Interviewer: The target is a thioredoxin-dependent peroxiredoxin: MPDTLTETGQTAPDFTLPRDDGAPVTLSAQRPAPVVLYFYPKDDTSGCTKEAIAFSGLLAEFEAAGARVFGISKDSLAKHGKFRSKHELSVPLLSDEDGDVCERYGVWVEKSMYGKRFMGIERATVLIDGTGRIARIWRKVKVPGHAEEVLEAVRAL

The starting binder is a nanobody: EVQLVESGGGLVQPGGSLTLSCAASGFTIDGYNMAWYRQAPGKKRELVAGIDDEGSELYMDSVKGRFTISRDNAKNSVYLQMNSLRAEDTAVYYCATPDPSIPGATPKEEELLWGQGTLVTVSS

Here is the predicted structure of the unmutated complex.
């Protein structure tokens, strides 16, 4: 049977998730626009804040290229709203607190620290083309320069 | 010289709240997994909470839902918000991280950089 986990070339798993500053977002309703999904561990941490600011700073350029950008974490909508207000973010943020989207995209992974295992989000980005197929996946993302690299990939679609 | 300095401990009634702070100097905490440990009288030092360099949080079952760990890399500090405190939370609280002066330091206790500790007493 085909593997339903995310792989380049396959149709991206569809979902509907609540958004902190608007109506819920359904992935398939975005077609034919390309979609950038960036998964991040936790609102209002250093790396996650830098990433959200970087995507927000380029949002107009993503939109000019015809793409939609969404950040996804397991934080609540209330936490997303506070995060947005604190840092004046423009990138839409989706809550997977009550969902399984991070799991279905293969980014809900086992981590360890101080001898204890726990589950958390691997920083990752998925570019979905206008037909709903996964065009590119970045795993274990390092934040500096990343949003610019993703914009380049959108433009090359 | 690398150093961690805890503050914010004190005497508090059951059900009360305290915020502990841990200020780092001699290194930047950006890139480090940070932890709070505690040691009650006559007990072994135990992990309470951890936060990795990407903000993922780990809590021991005894404090989950009551304590919140956070980091502020701009202030080079880590915090522990303690709510709904119980007598069993009485302990010296220590901030810790793999020692930046040890190449390849692991989270083994003998390779951790420790602060001096801050005493939290939960008592009527």
């Amino acid at each position: 049977m085909p593997d339903t986990l995310t792989e380049t070339g396959q149709t991206a798993p569809d979902f509907t998730l609540p958004r902190d500053d608007g109506a819920p977002v359904t992935l398939s309703a975005q077609r034919p626009a390309p979609v950038v999904l960036y998964f991040y561990p936790k609102d209002d941490t250093s790396g996650c804040t830098k990433e959200a600011i970087a995507f927000s700073g380029l949002l107009a350029e993503f939109e000019a290229a015809g793409a939609r950008v969404f950040g996804i974490s397991k934080d609540s909508l209330a936490k997303h709203g506070k995060f947005r207000s604190k840092h004046e973010l423009s990138v839409p943020l989706l809550s997977d607190e009550d969902g399984d989207v991070c799991e279905r995209y293969g980014v809900w992974v086992e981590k360890s620290m101080y001898g204890k295992r726990f589950m958390g989000i691997e920083r990752a980005t998925v570019l979905i083309d206008g037909t709903g197929r996964i065009a590119r996946i970045w795993r274990k993302v390092k934040v500096p320069g990343h949003a610019e690299e993703v914009l380049e990939a959108v433009r090359a679609l | 010289e690398v150093q961690l300095v805890e503050s914010g401990g004190g005497l508090v009634q059951p059900g009360g709240s305290l915020t502990l702070s841990c200020a780092a100097s001699g290194f930047t905490i950006d890139g480090y997994n940070m932890a709070w440990y505690r040691q009650a009288p006559g007990k072994k030092r135990e992990l309470v909470a951890g936060i990795d360099d990407e903000g993922s949080e780990l809590y021991m079952d005894s404090v989950k839902g009551r304590f919140t760990i956070s980091r502020d890399n701009a202030k080079n500090s880590v915090y522990l918000q303690m709510n709904s405190l119980r007598a069993e939370d009485t302990a010296v609280y220590y901030c810790a991280t793999p020692d930046p002066s040890i190449p390849g330091a692991t989270p083994k206790e003998e390779e951790l950089l420790w602060g001096q500790g801050t005493l939290v007493t939960v008592s009527s």

How does it sit?

Designer: Every structure and binding effect here is computed rather than observed. Numbering runs sequentially along each chain, without an antibody scheme.

The binder's Asn33 and Ala35 in CDR1, framework Tyr37 and Leu47, and Pro107 in CDR3 surround target Tyr114. In CDR2, Asp52, Glu54 and Glu57 form salt bridges with a basic target patch of Lys42, Lys111 and Arg123.

Interviewer: Would Pro107→Glu be worth keeping?

Designer: Yes, predicted binding improves. Proline only rests against target Tyr114. Glutamate keeps that contact, reaches target Met113 and hydrogen-bonds to the Tyr114 backbone, which probably anchors CDR3. This becomes the working design.

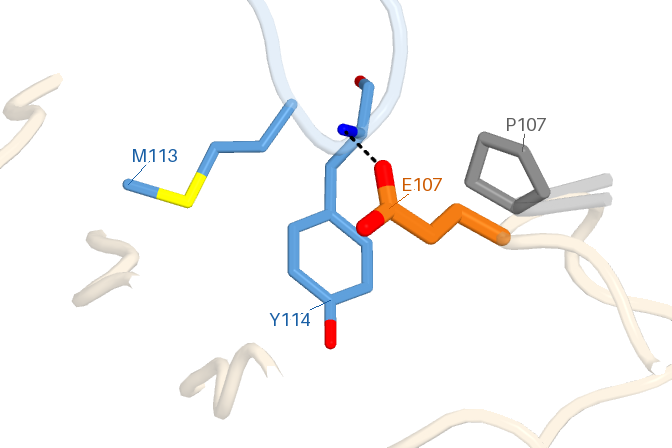
Pro107→Glu beside target Met113 and Tyr114, with the old side chain gray, the new one orange and target residues blue. The close-ups each come from a single predicted structure, whose polar contacts are dashed; the description keeps to bonds found in a majority of the models.

Interviewer: In which direction do Glu54→Phe and Ser56→Phe, both in CDR2, push binding?

Designer: Sharply downward, in the prediction. Both rings find contacts, but position 54 loses its salt bridges to target Lys111 and Arg123, and position 56 its hydrogen bond to Lys111. The salt bridges from binder Asp52 and Glu57 also go. The basic patch seems to need polar partners.

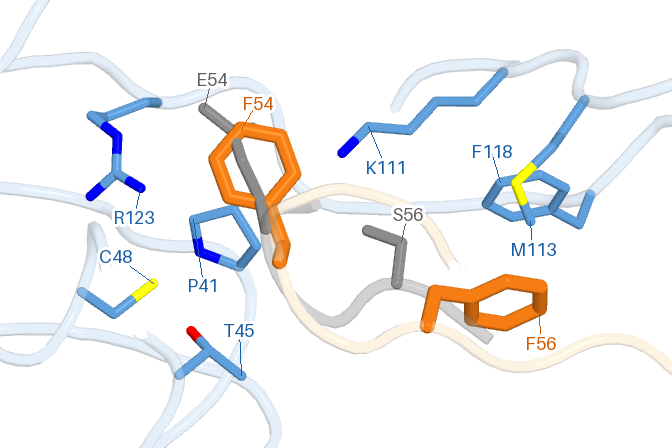
Glu54→Phe and Ser56→Phe near target Pro41, Lys111, Phe118 and Arg123.

Interviewer: Should a variant with Glu54→Trp and Glu107→Ile bind worse than the working design?

Designer: Yes, it is expected to bind far worse. Tryptophan gives up both salt bridges and lies against target Lys142, while isoleucine cannot keep the hydrogen bond to target Tyr114. Either loss could be responsible.

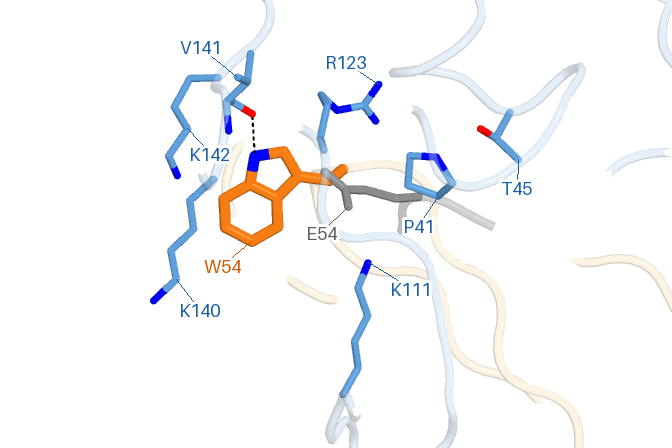
Glu54→Trp near target Lys111, Arg123 and Lys142.

Interviewer: Do Glu54→Asp and Ser56→Tyr weaken or strengthen binding?

Designer: They strengthen it, as modelled. Aspartate retains the salt bridges to target Lys111 and Arg123. Where serine reached only Lys111 and Phe118 on the target, tyrosine also touches Pro41, Lys42 and Gly120, and hydrogen-bonds to the backbones of Pro41 and Ile121. That plausibly outweighs the salt bridges lost by binder Asp52 and Glu57. Both changes carry forward.

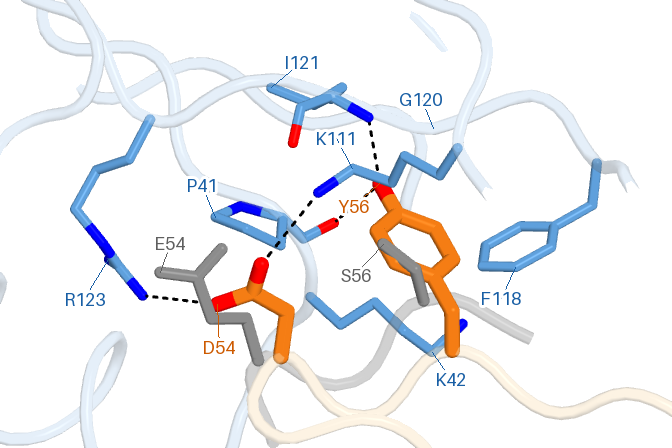
Glu54→Asp and Ser56→Tyr among target Pro41, Lys111, Phe118, Ile121 and Arg123.

Interviewer: Would Tyr56→Ser with Ser101→Leu be worth adopting?

Designer: No, computed binding declines steeply. Serine recovers its hydrogen bond to target Lys111 but loses tyrosine's backbone bonds and most of its packing. Position 101, in CDR3, makes no lasting contact either way, so I suspect position 56.

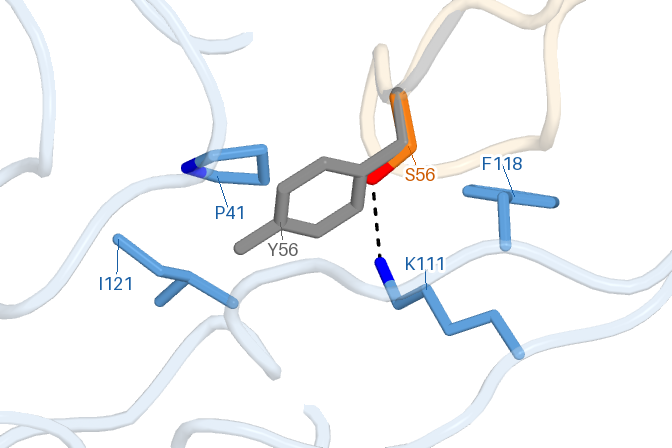
Tyr56→Ser near target Pro41, Lys111, Phe118 and Ile121, with the old binder laid onto the new pose.

Interviewer: Which way does Asp52→Phe move binding?

Designer: Far downward, by prediction. Aspartate touches only target Met113, while phenylalanine adds target Lys111, Ser112 and Phe118. Those extra contacts don't explain the drop, though the ring may crowd this spot.

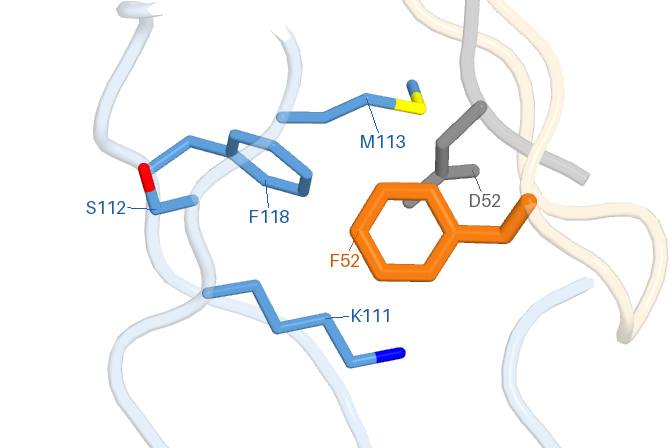
Asp52→Phe beside target Lys111, Ser112, Met113 and Phe118.

Interviewer: Should Thr97→Lys bind worse than the working design?

Designer: No, it is predicted to bind about the same. Either side chain at this CDR3 position only grazes target Tyr114, so the charge apparently has little to act on. Threonine stays.

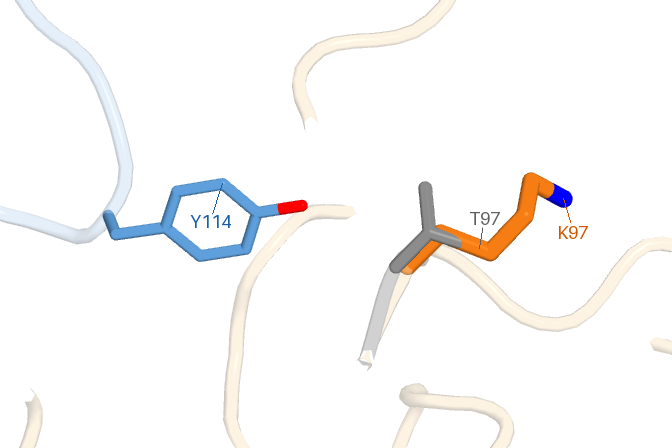
Thr97→Lys near target Tyr114.

Interviewer: Do Asp52→Ser and Leu58→Phe, in CDR2, weaken or strengthen binding?

Designer: They strengthen predicted binding. Serine keeps the contact with target Met113. Phenylalanine, like leucine, lies against target Met113 and Lys116, but trades Phe118 for Tyr114. Binder Met60 regains target Lys116, while binder Asp54 loses its salt bridge to target Arg123. The ring may fit this surface better, but the two effects can't be separated. Both changes join the working design.

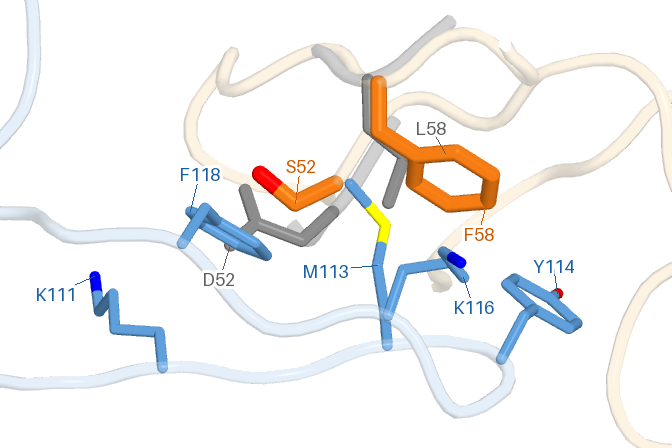
Asp52→Ser and Leu58→Phe near target Met113, Tyr114, Lys116 and Phe118.

Interviewer: Would Gly50→Leu with Tyr56→Leu be worth keeping?

Designer: No, modelled binding falls a long way. Binder Leu50 presses on target Met113, Tyr114 and Phe118, where glycine hardly reached Met113, and binder Phe58 loses Met113 and Tyr114. Leucine at 56 also lacks tyrosine's hydrogen bonds. Crowding and lost anchoring could both contribute.

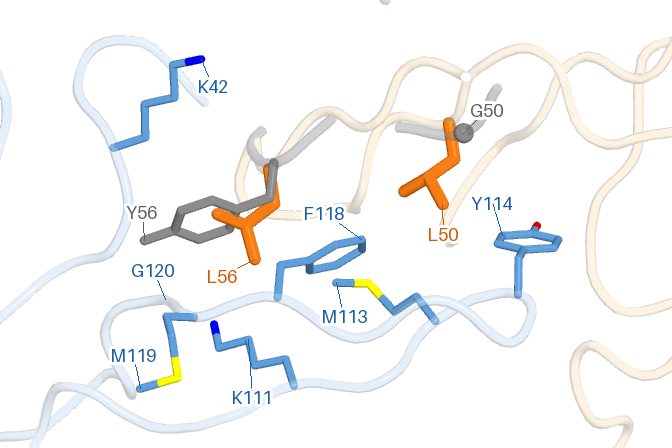
Gly50→Leu and Tyr56→Leu near target Lys111, Met113, Tyr114 and Phe118.

Interviewer: Where do Asn33→Ile and Ala35→Trp push binding?

Designer: Strongly downward, in the computation. Both original residues touch target Tyr114, and Asn33 shares a backbone hydrogen bond with it. The variant has no reliable predicted placement, so crowding by tryptophan is only a guess.

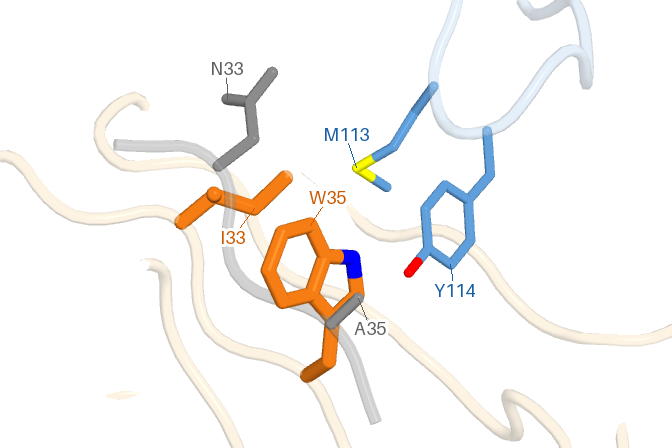
Asn33→Ile and Ala35→Trp with target Met113 and Tyr114.

Interviewer: Should Ala35→Val with Tyr56→Val bind worse than the working design?

Designer: Yes, much worse by prediction. Position 35 still touches target Tyr114, but position 56 keeps only target Phe118. The loss of tyrosine's network looks the likelier cause.

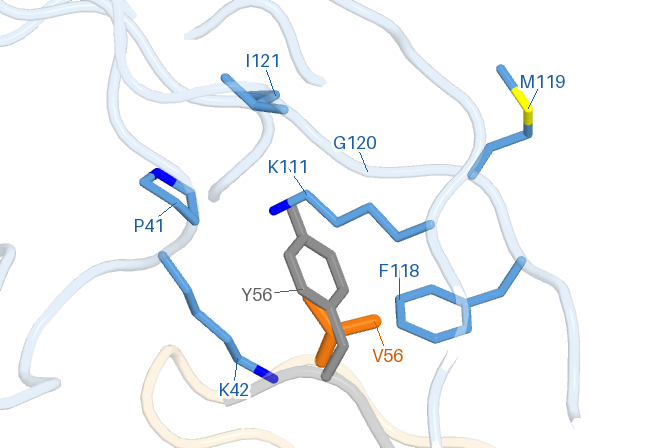
Tyr56→Val near target Pro41, Lys111, Phe118 and Ile121.

Interviewer: Do Ala35→Tyr and Gly55→Leu weaken or strengthen binding?

Designer: They are expected to weaken it greatly. Alanine sits against target Tyr114, and the CDR2 glycine just brushes target Lys42 and Thr45. Either site may lack room, but the variant's pose is too uncertain to tell.

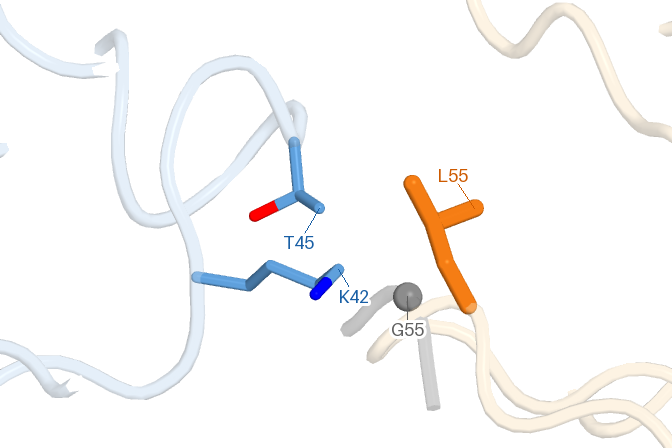
Gly55→Leu with target Lys42 and Thr45.

Interviewer: Would Tyr56→Asn be worth adopting?

Designer: No, predicted binding declines heavily. Asparagine keeps the hydrogen bond to target Ile121 and contacts with Lys111 and Phe118, but loses target Pro41, Lys42 and Gly120. Binder Asp54 also loses its salt bridge to Lys111. A polar group apparently isn't enough without the ring's reach.

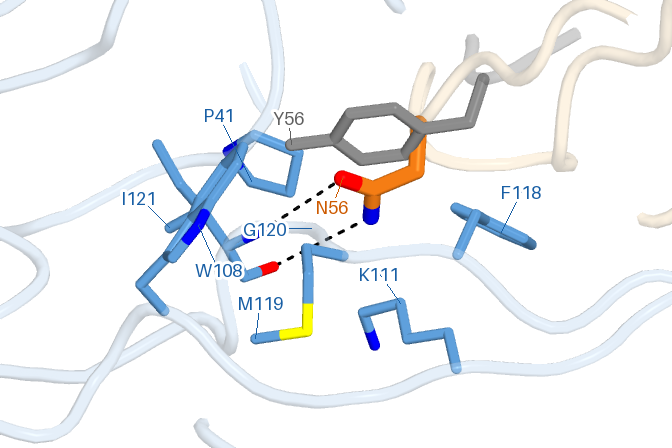
Tyr56→Asn near target Pro41, Lys111, Phe118 and Ile121.

Interviewer: In which direction does Gly55→Tyr push binding?

Designer: Steeply downward, as modelled. The new ring settles on target Thr45, which glycine only skimmed, but binder Tyr56 loses target Lys42. Glycine may allow a loop shape that seats its neighbour.

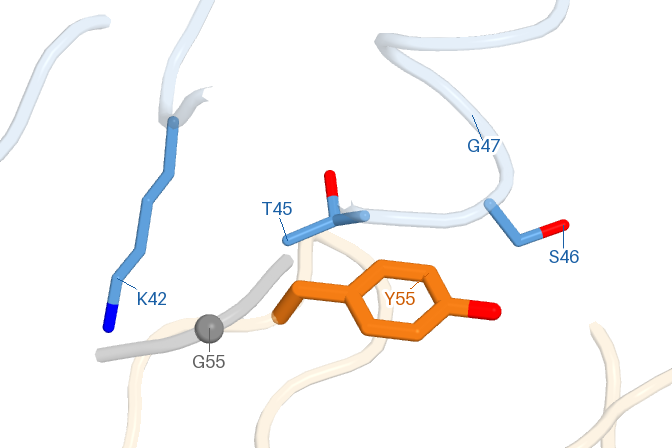
Gly55→Tyr beside target Lys42, Thr45, Ser46 and Gly47.

Interviewer: Should Asp99→Asn bind worse than the working design?

Designer: No, computed binding is about the same. Neither residue at this CDR3 position keeps contact with the target, so the charge seems unimportant. Aspartate stays.

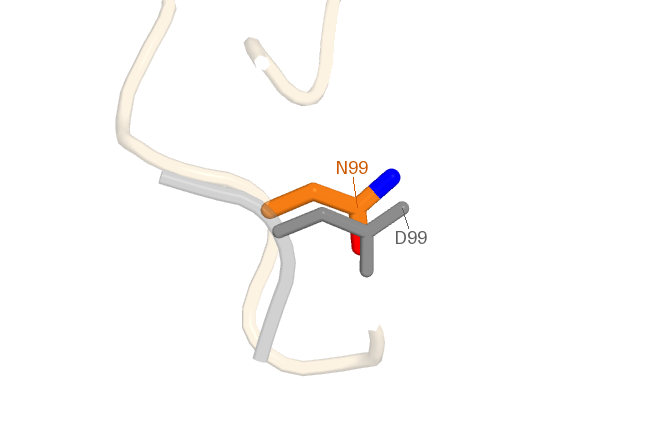
Asp99→Asn, with no target residue close enough to draw.

Interviewer: Does Tyr56→Ser alone weaken or strengthen binding?

Designer: It greatly weakens predicted binding. Serine bonds to target Lys111 and touches Phe118, but the backbone bonds to target Pro41 and Ile121 vanish. A restored salt bridge from binder Glu57 to target Lys42 doesn't compensate. This isolates the value of tyrosine.

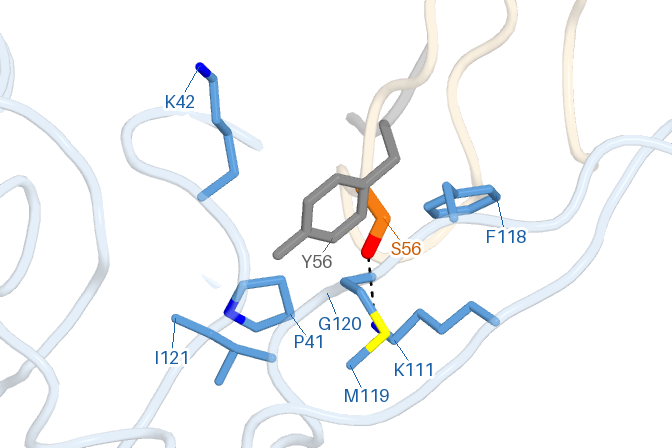
Tyr56→Ser near target Pro41, Lys42, Lys111, Phe118 and Ile121.

Interviewer: Would Ser52→Met be worth keeping?

Designer: No, expected binding drops sharply. Methionine extends beyond serine's contact with target Met113 to Lys111 and Phe118. Phenylalanine behaved similarly here, which suggests that large hydrophobic side chains fit poorly.

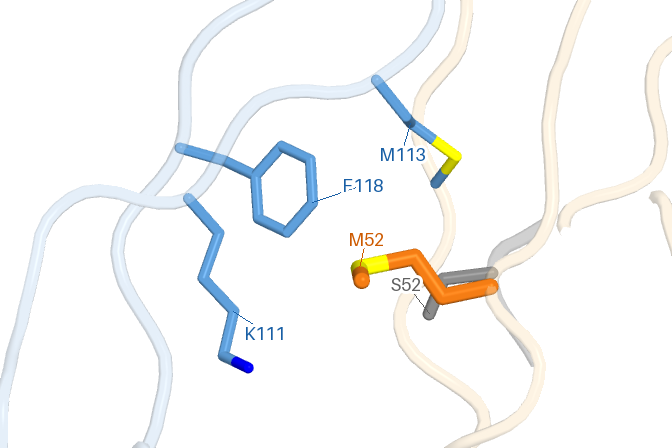
Ser52→Met beside target Lys111, Met113 and Phe118.

Interviewer: Which design comes out best overall?

Designer: The one carrying Asp52→Ser, Glu54→Asp, Ser56→Tyr, Leu58→Phe and Pro107→Glu. It is predicted to bind far better than the start, with a confidently modelled interface.

Its sequence is: EVQLVESGGGLVQPGGSLTLSCAASGFTIDGYNMAWYRQAPGKKRELVAGISDDGYEFYMDSVKGRFTISRDNAKNSVYLQMNSLRAEDTAVYYCATPDPSIPGATEKEEELLWGQGTLVTVSS

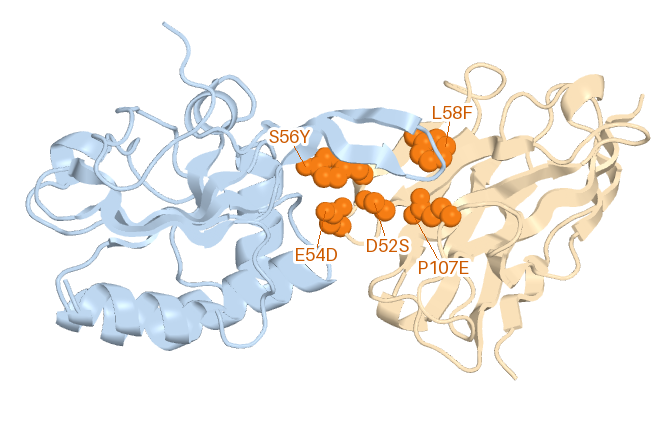
The whole final complex, with the target pale blue, the binder pale orange and side chains that differ from the start as orange spheres.

Interviewer: So what does this target want from a binder?

Designer: The predictions favor two anchors. One is binder Tyr56, whose ring packs among target Pro41, Lys111 and Phe118 and which hydrogen-bonds to the target backbone. Nearby, an acidic residue at binder position 54 pairs with Lys111.

The other is a cradle around target Met113 and Tyr114. Binder Asn33 and Glu107 supply hydrogen bonds there, while Ala35, Leu47 and Phe58 supply packing, though Phe58 is supported only together with Ser52.

The predictions also favor a small polar residue at binder position 52 and glycine at 55. They argue against shortening Tyr56 and, less certainly because those changes came in pairs, against bulky hydrophobic residues at 35, 50 and 54.